# Fitting a minibinder to a HIT domain

This site on a HIT domain-containing protein from Nitrososphaerota poses a mixed chemical problem. Aromatic rings and valines lie among arginines, histidines and loop backbone, so a binder must cover nonpolar surface while finding partners for the polar groups it buries.

Target sequence: MQGCVFCDIVGGRRDAYILYEDDTHMAFLDRYPVVPGHALIIPKAHHSTIVEMGPERAGRLFALVPLLAPAILHATGTVAFNVGQNNGEAAKQVVPHVHVHIIPRRPKDRINWNARAIPDAERFGEMVKTVREYLARQPAT

Starting 77-residue binder: GEEDEEDEIDGEFMSSDELEVLIERMAKDYLKKKGIDIKSVTPKDPNFKKKMKKLEKYFRKKFKNFPVVMEELKKMI

Modelled complex:
């Protein structure tokens, strides 16, 4: 989709720290994370909301959460995480291309969505490597 | 005060890629209301410093995460 930042990532026109990619989906680090390991999973096809995707495509998208979350938790030394996803402008969706958040959590941490870190590229590169190595050790599903 | 009703943007589950899009839209709209094309706001503009200060003041009212917002604005200009 022209003018979509997520389609630009899929097409290689916009840089991203890619954790996982297959024929239909891509996952990458959020560029100004709320916590270390904050990641996004997207369909490569441009769907505005999970309603537009329909049950089967949305199911395949969300099935990647239990695949990817263990790798991200391993890379961050955490054991808990949130999953979240916005549909529609009133629900704070700014770009109408489905994206699912994985957010690692620590005991007694606090998430402030309006206070984000400027990333350290070395740390992001190390996290990408660790996640990819973890996933390479997993059986194919 | 609908346009001034919220001093801070609620970013819950807003990705950083979306934040970049939102900041660009807000900057373009703010400058357009001032008769200014955002593409003309460059370091070569003799009024660059004044225009950046106005944008900074505007965004300071809208966002807590000020350094990230300013980094994105600098990329656009």

All structures and binding effects here are computed, not measured. Each variant alters the binder and is compared with the baseline, the best design so far.

## The first helix and the loop leading into it

Consider E18→K in the first helix: predicted affinity falls sharply. The glutamate rests against target F6 and hydrogen-bonds to H99 and the backbone of V94 and V95. With lysine, no reliable bound structure emerges, plausibly because a hydrogen-bond donor has replaced an acceptor. The starting design remains the baseline.

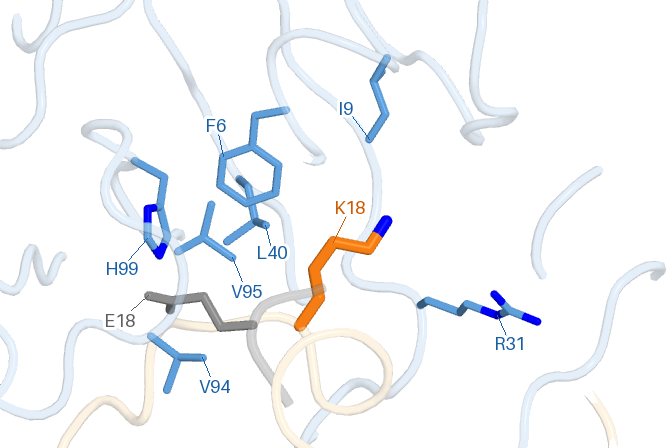
E18→K near target F6, V94, V95 and H99, with the old side chain gray, the new one orange and target residues blue. In every panel, a dashed line is a polar contact in that particular model; only those that persist from model to model count as bonds in the text.

With G11→E/E72→M, affinity will probably increase, and both replacements carry forward. In the loop, glycine only grazes the target, whereas glutamate meets target W113 and N114 and holds R116 through a salt bridge and a backbone hydrogen bond. In the third helix, methionine gives up a hydrogen bond to target Y32 but stays against it. Either replacement could supply the gain.

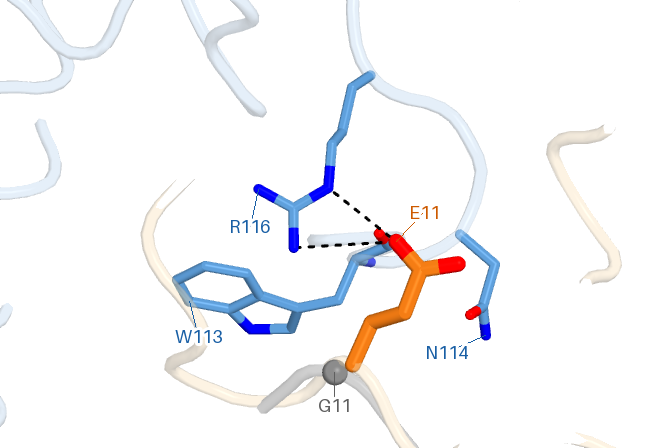
G11→E beside target W113, N114 and R116.

Modeling suggests that M14→V/E18→L greatly loosens binding. The loop methionine touches target V94, and its backbone bonds to R116, but the variant cannot be placed with confidence. Leucine's inability to make the glutamate's hydrogen bonds is a likely cause, though valine may contribute.

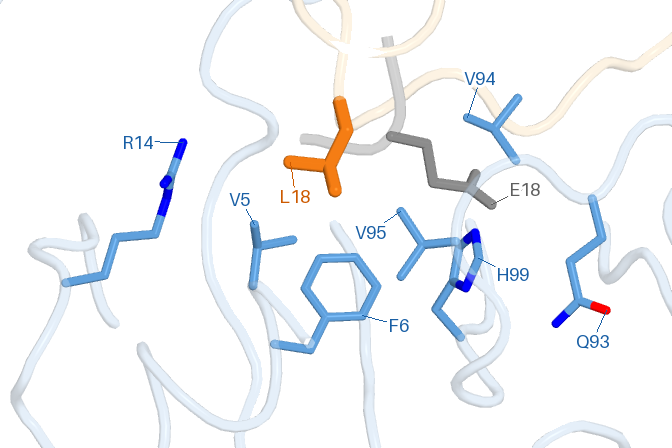
E18→L among target F6, V94, V95 and H99.

For F13→G, the predicted outcome is a gain of affinity, giving a new baseline. The loop loses ring contacts with target G84, H101, I103 and W113 but keeps its backbone hydrogen bonds to N86 and H101. Binder D10 also gains a salt bridge to target K92. Glycine may let the loop settle with less strain, outweighing the lost packing.

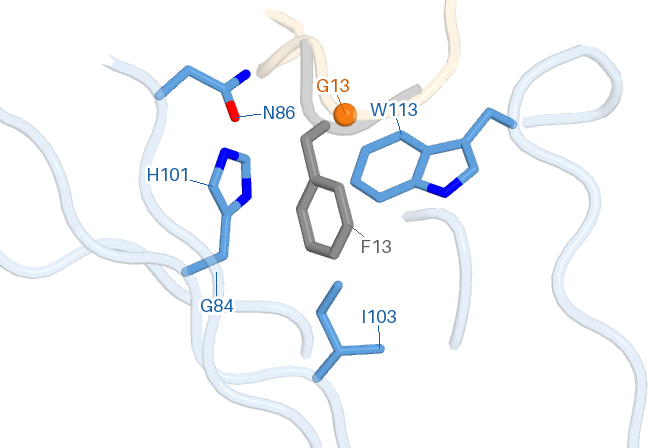
F13→G near target N86, H101, I103 and W113.

## The third helix and the target's tyrosine

What F66→L/E71→D produces is tighter predicted binding, and both replacements stay. Neither residue at binder position 66 contacts the target consistently. At 71, the shorter aspartate preserves packing with target Y32 and I118 and adds a hydrogen bond to the tyrosine. Binder D17 and E20 also gain salt bridges to target R31, so the benefit may be partly indirect.

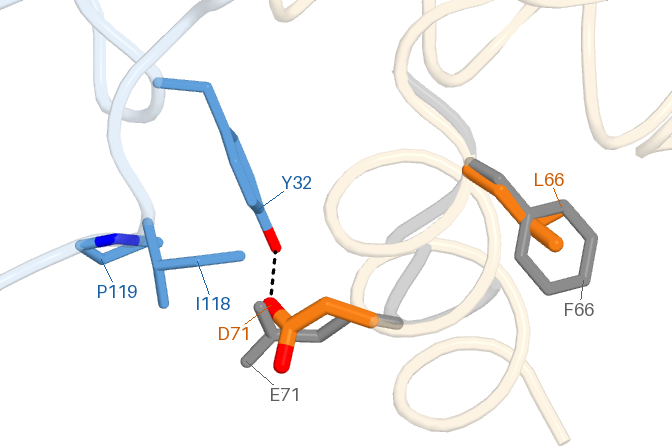
F66→L/E71→D with target Y32, I118 and P119.

Consider G13→D/V68→K: relative to the baseline, computed affinity is much lower. Aspartate loses the loop's backbone bonds to target N86 and H101. Lysine reaches the backbone of target Y32 but abandons valine's contacts with R116 and I118, and binder E11 loses its bonds to target R116. Either new charge could be responsible.

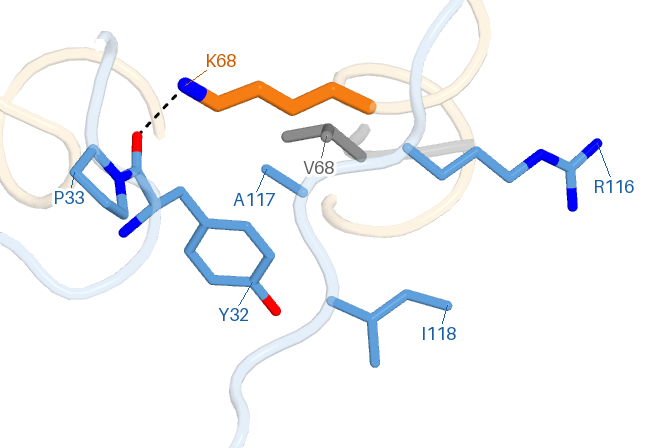
V68→K near target Y32, R116, A117 and I118.

## Along the target's loops

With M14→W/L19→W, affinity will probably decrease steeply. W14 keeps methionine's contacts and adds a hydrogen bond to the backbone of target K92, while W19, in the first helix, lies against target R116 as leucine does. However, binder E11 loses its bonds to that arginine, suggesting that the added bulk displaces the loop.

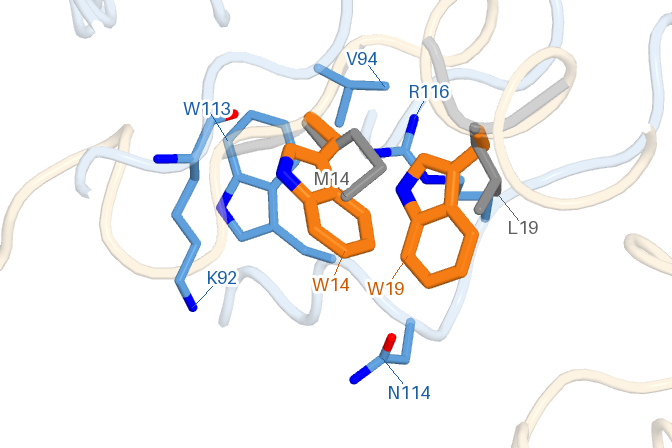
M14→W/L19→W beside target K92, V94 and R116.

The modeled complex suggests that E11→D/E18→R loosens binding substantially. Aspartate retains the bonds to target R116 but loses contact with W113. Arginine bonds to target V95, H97 and H99, yet no longer to V94. Its many contacts apparently cannot replace a carboxylate, in keeping with the lysine and leucine results, although D11 may share responsibility.

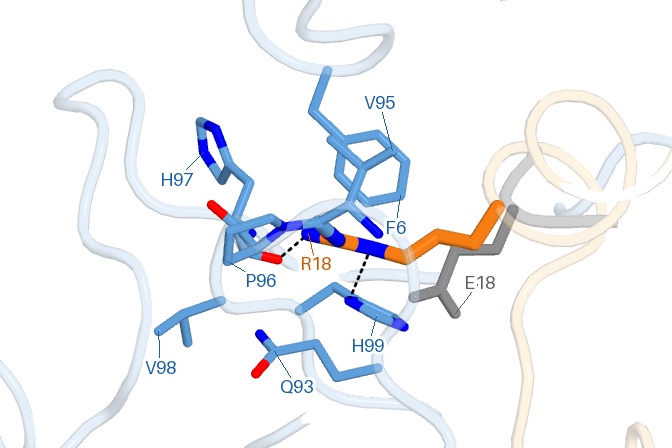
E18→R among target F6, V95, H97 and H99.

For G13→W/M72→E, the prediction is a loss of affinity. Tryptophan keeps the backbone bonds and adds packing against target residues including H101, I103 and W113, while glutamate restores a hydrogen bond to target Y32. Binder D71 loses contact with target I118. The effects are not separated, but a ring at binder position 13 again accompanies the weaker prediction.

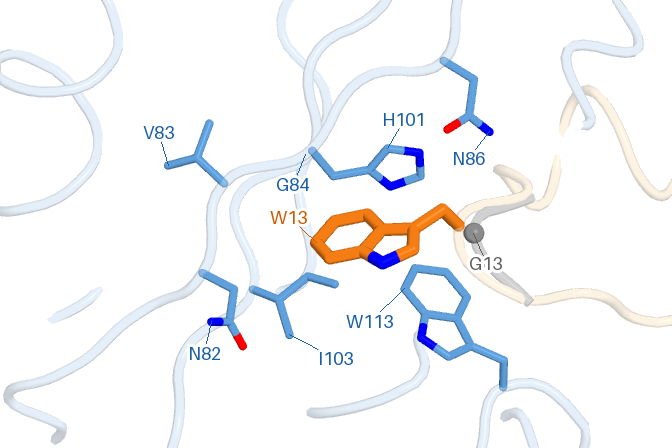
G13→W near target N82, V83, G84, H101 and W113.

What I9→L/N65→Q produces is weaker modeled binding. Both positions lie in loops, and leucine loses only a glancing contact with target N114. The longer glutamine adds packing with target A115 and R116 and keeps asparagine's hydrogen bond to the R116 backbone, but loses the one to N114. Amide reach may matter here.

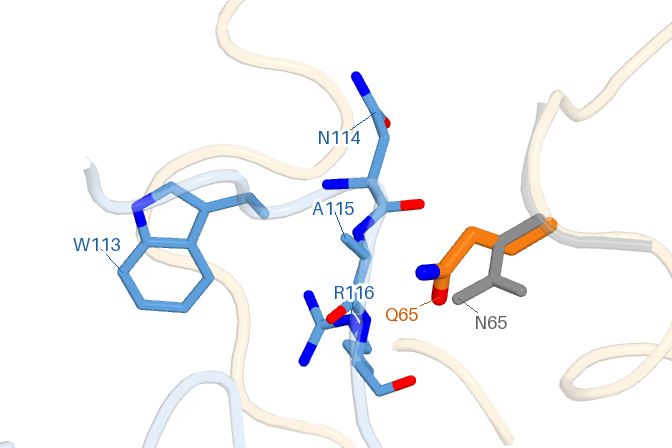
N65→Q beside target N114, A115 and R116.

## Around the target's arginines

Consider D17→A in the first helix: predicted affinity is about the same, and the baseline stands. Alanine still touches target F6 but gives up salt bridges to R14 and R31. These may contribute little overall, since pairing charges also costs them favorable contact with water.

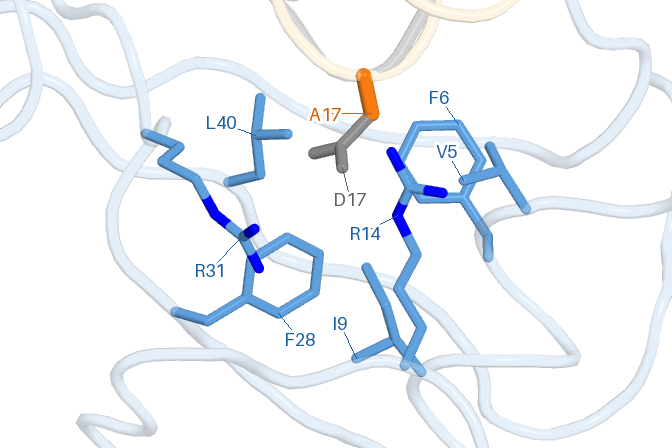
D17→A near target F6, R14 and R31.

With E11→Y/L19→V, affinity will probably decrease. Tyrosine merely brushes target W113, N114 and R116, forfeiting glutamate's bonds to the arginine, and the shorter valine scarcely reaches that same residue. Both replacements thus withdraw support from target R116, a plausible source of the loss.

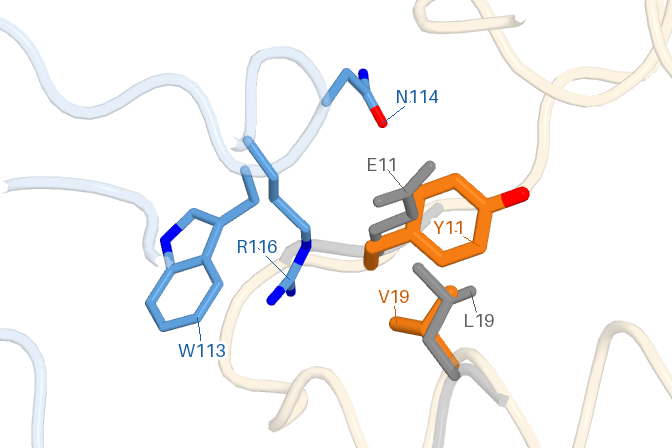
E11→Y/L19→V with target W113, N114 and R116.

The modeled complex suggests that D10→W/S16→D loosens binding severely. Tryptophan removes the loop's salt bridge to target K92. In the first helix, serine hydrogen-bonds to the side chain of target D30, whereas aspartate puts a like charge beside it. A new salt bridge to target R31 apparently cannot offset these costs.

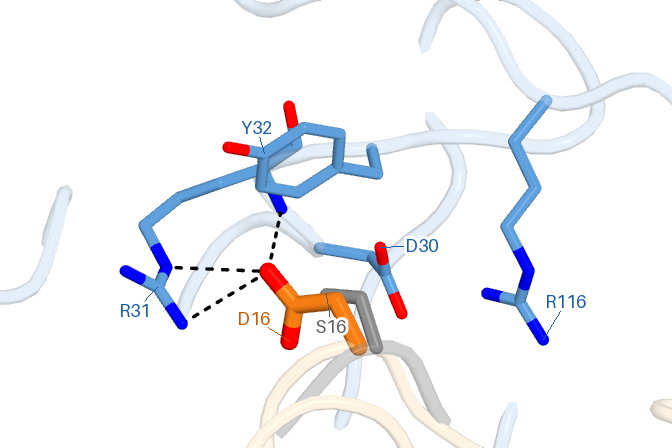
S16→D beside target D30, R31 and Y32.

## The helices against aromatic surfaces

For K75→N in the third helix, the prediction is essentially no change in affinity, so lysine stays. Both side chains hydrogen-bond to target Y32, suggesting that this contact needs no positive charge.

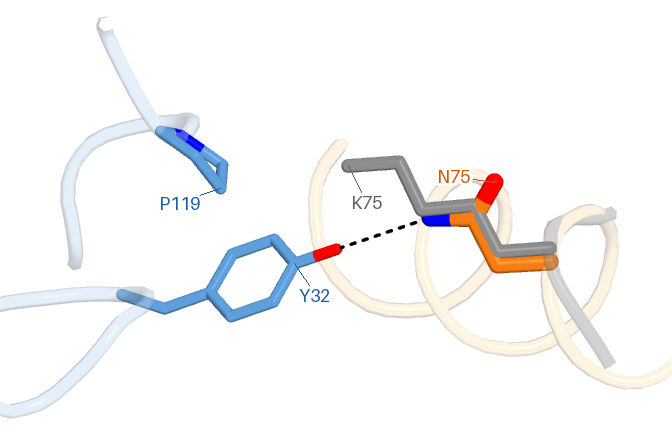
K75→N near target Y32 and P119.

What M14→V/E18→L produces on the present baseline is, again, far weaker predicted binding. The original pair contacts target V94, with glutamate also bonding to V95 and H99, while the variant has no dependable bound arrangement. The intervening gains do not rescue it.

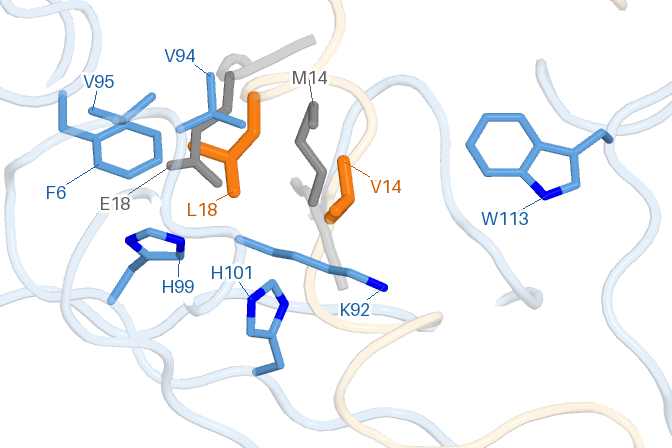
M14→V/E18→L among target F6, V94, V95 and H99.

Consider D17→P: computed affinity is neither clearly raised nor lowered, and aspartate is retained. Proline keeps contact with target F6 and trades the salt bridges for packing against V5 and L40. It is often tolerated near the start of a helix, which may apply here.

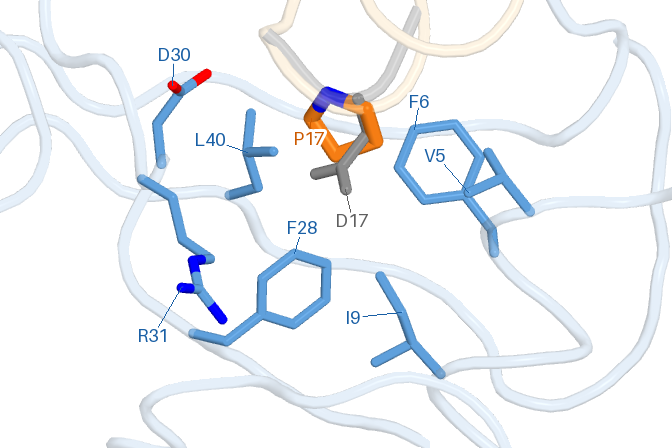
D17→P near target V5, F6 and L40.

With I9→H/D17→W, affinity will probably decrease. Histidine, like isoleucine, only skims target N114. Tryptophan exchanges the salt bridges for broad contact that includes target V5, I9 and F28, while binder E18 loses its packing against target F6. Since alanine and proline are tolerated, bulk is a likelier problem than lost charge, though histidine may contribute.

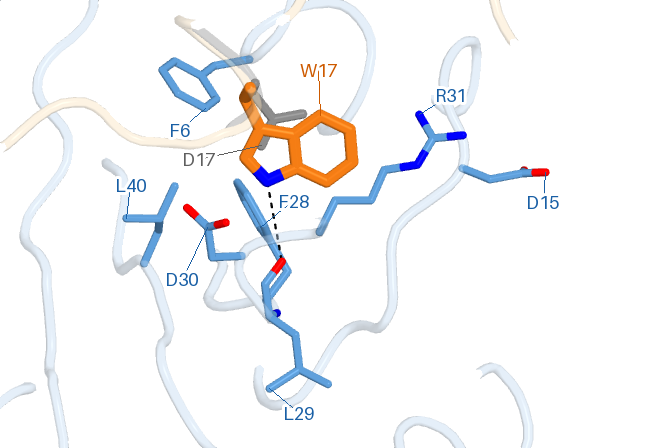
D17→W beside target F6, F28, R31 and L40.

## What this target wants from a binder

The best design carries G11→E/F13→G/F66→L/E71→D/E72→M. It has a confidently modeled interface and is predicted to bind far better than the start.

Final sequence: GEEDEEDEIDEEGMSSDELEVLIERMAKDYLKKKGIDIKSVTPKDPNFKKKMKKLEKYFRKKFKNLPVVMDMLKKMI

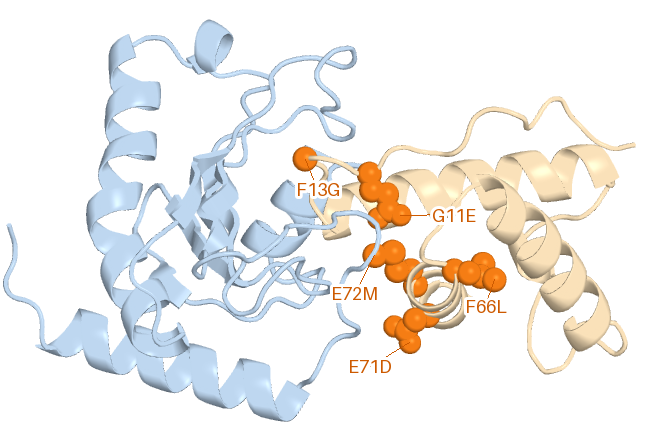
The final complex, with the target pale blue, the binder pale orange and side chains that differ from the start as orange spheres.

In the binder's first helix, the predictions favor glutamate at 18, bonded to target V94, V95 and H99, and a small hydrogen-bond donor at 16, beside target D30. In the preceding loop, they favor glycine at 13, the only gain traced to a single replacement, and an acid at 11 facing target R116.

Evidence from paired replacements also supports keeping binder D10, M14, L19, N65 and V68, with aspartate at 71 and methionine at 72 against target Y32. Binder position 17 accepts alanine or proline, and 75 accepts asparagine.

The predictions disfavor designs with a basic or nonpolar residue at binder position 18, new charges at 13, 16 or 68, or large aromatic rings along the loop and first helix. They reward preserving the polar anchors over simply adding contact.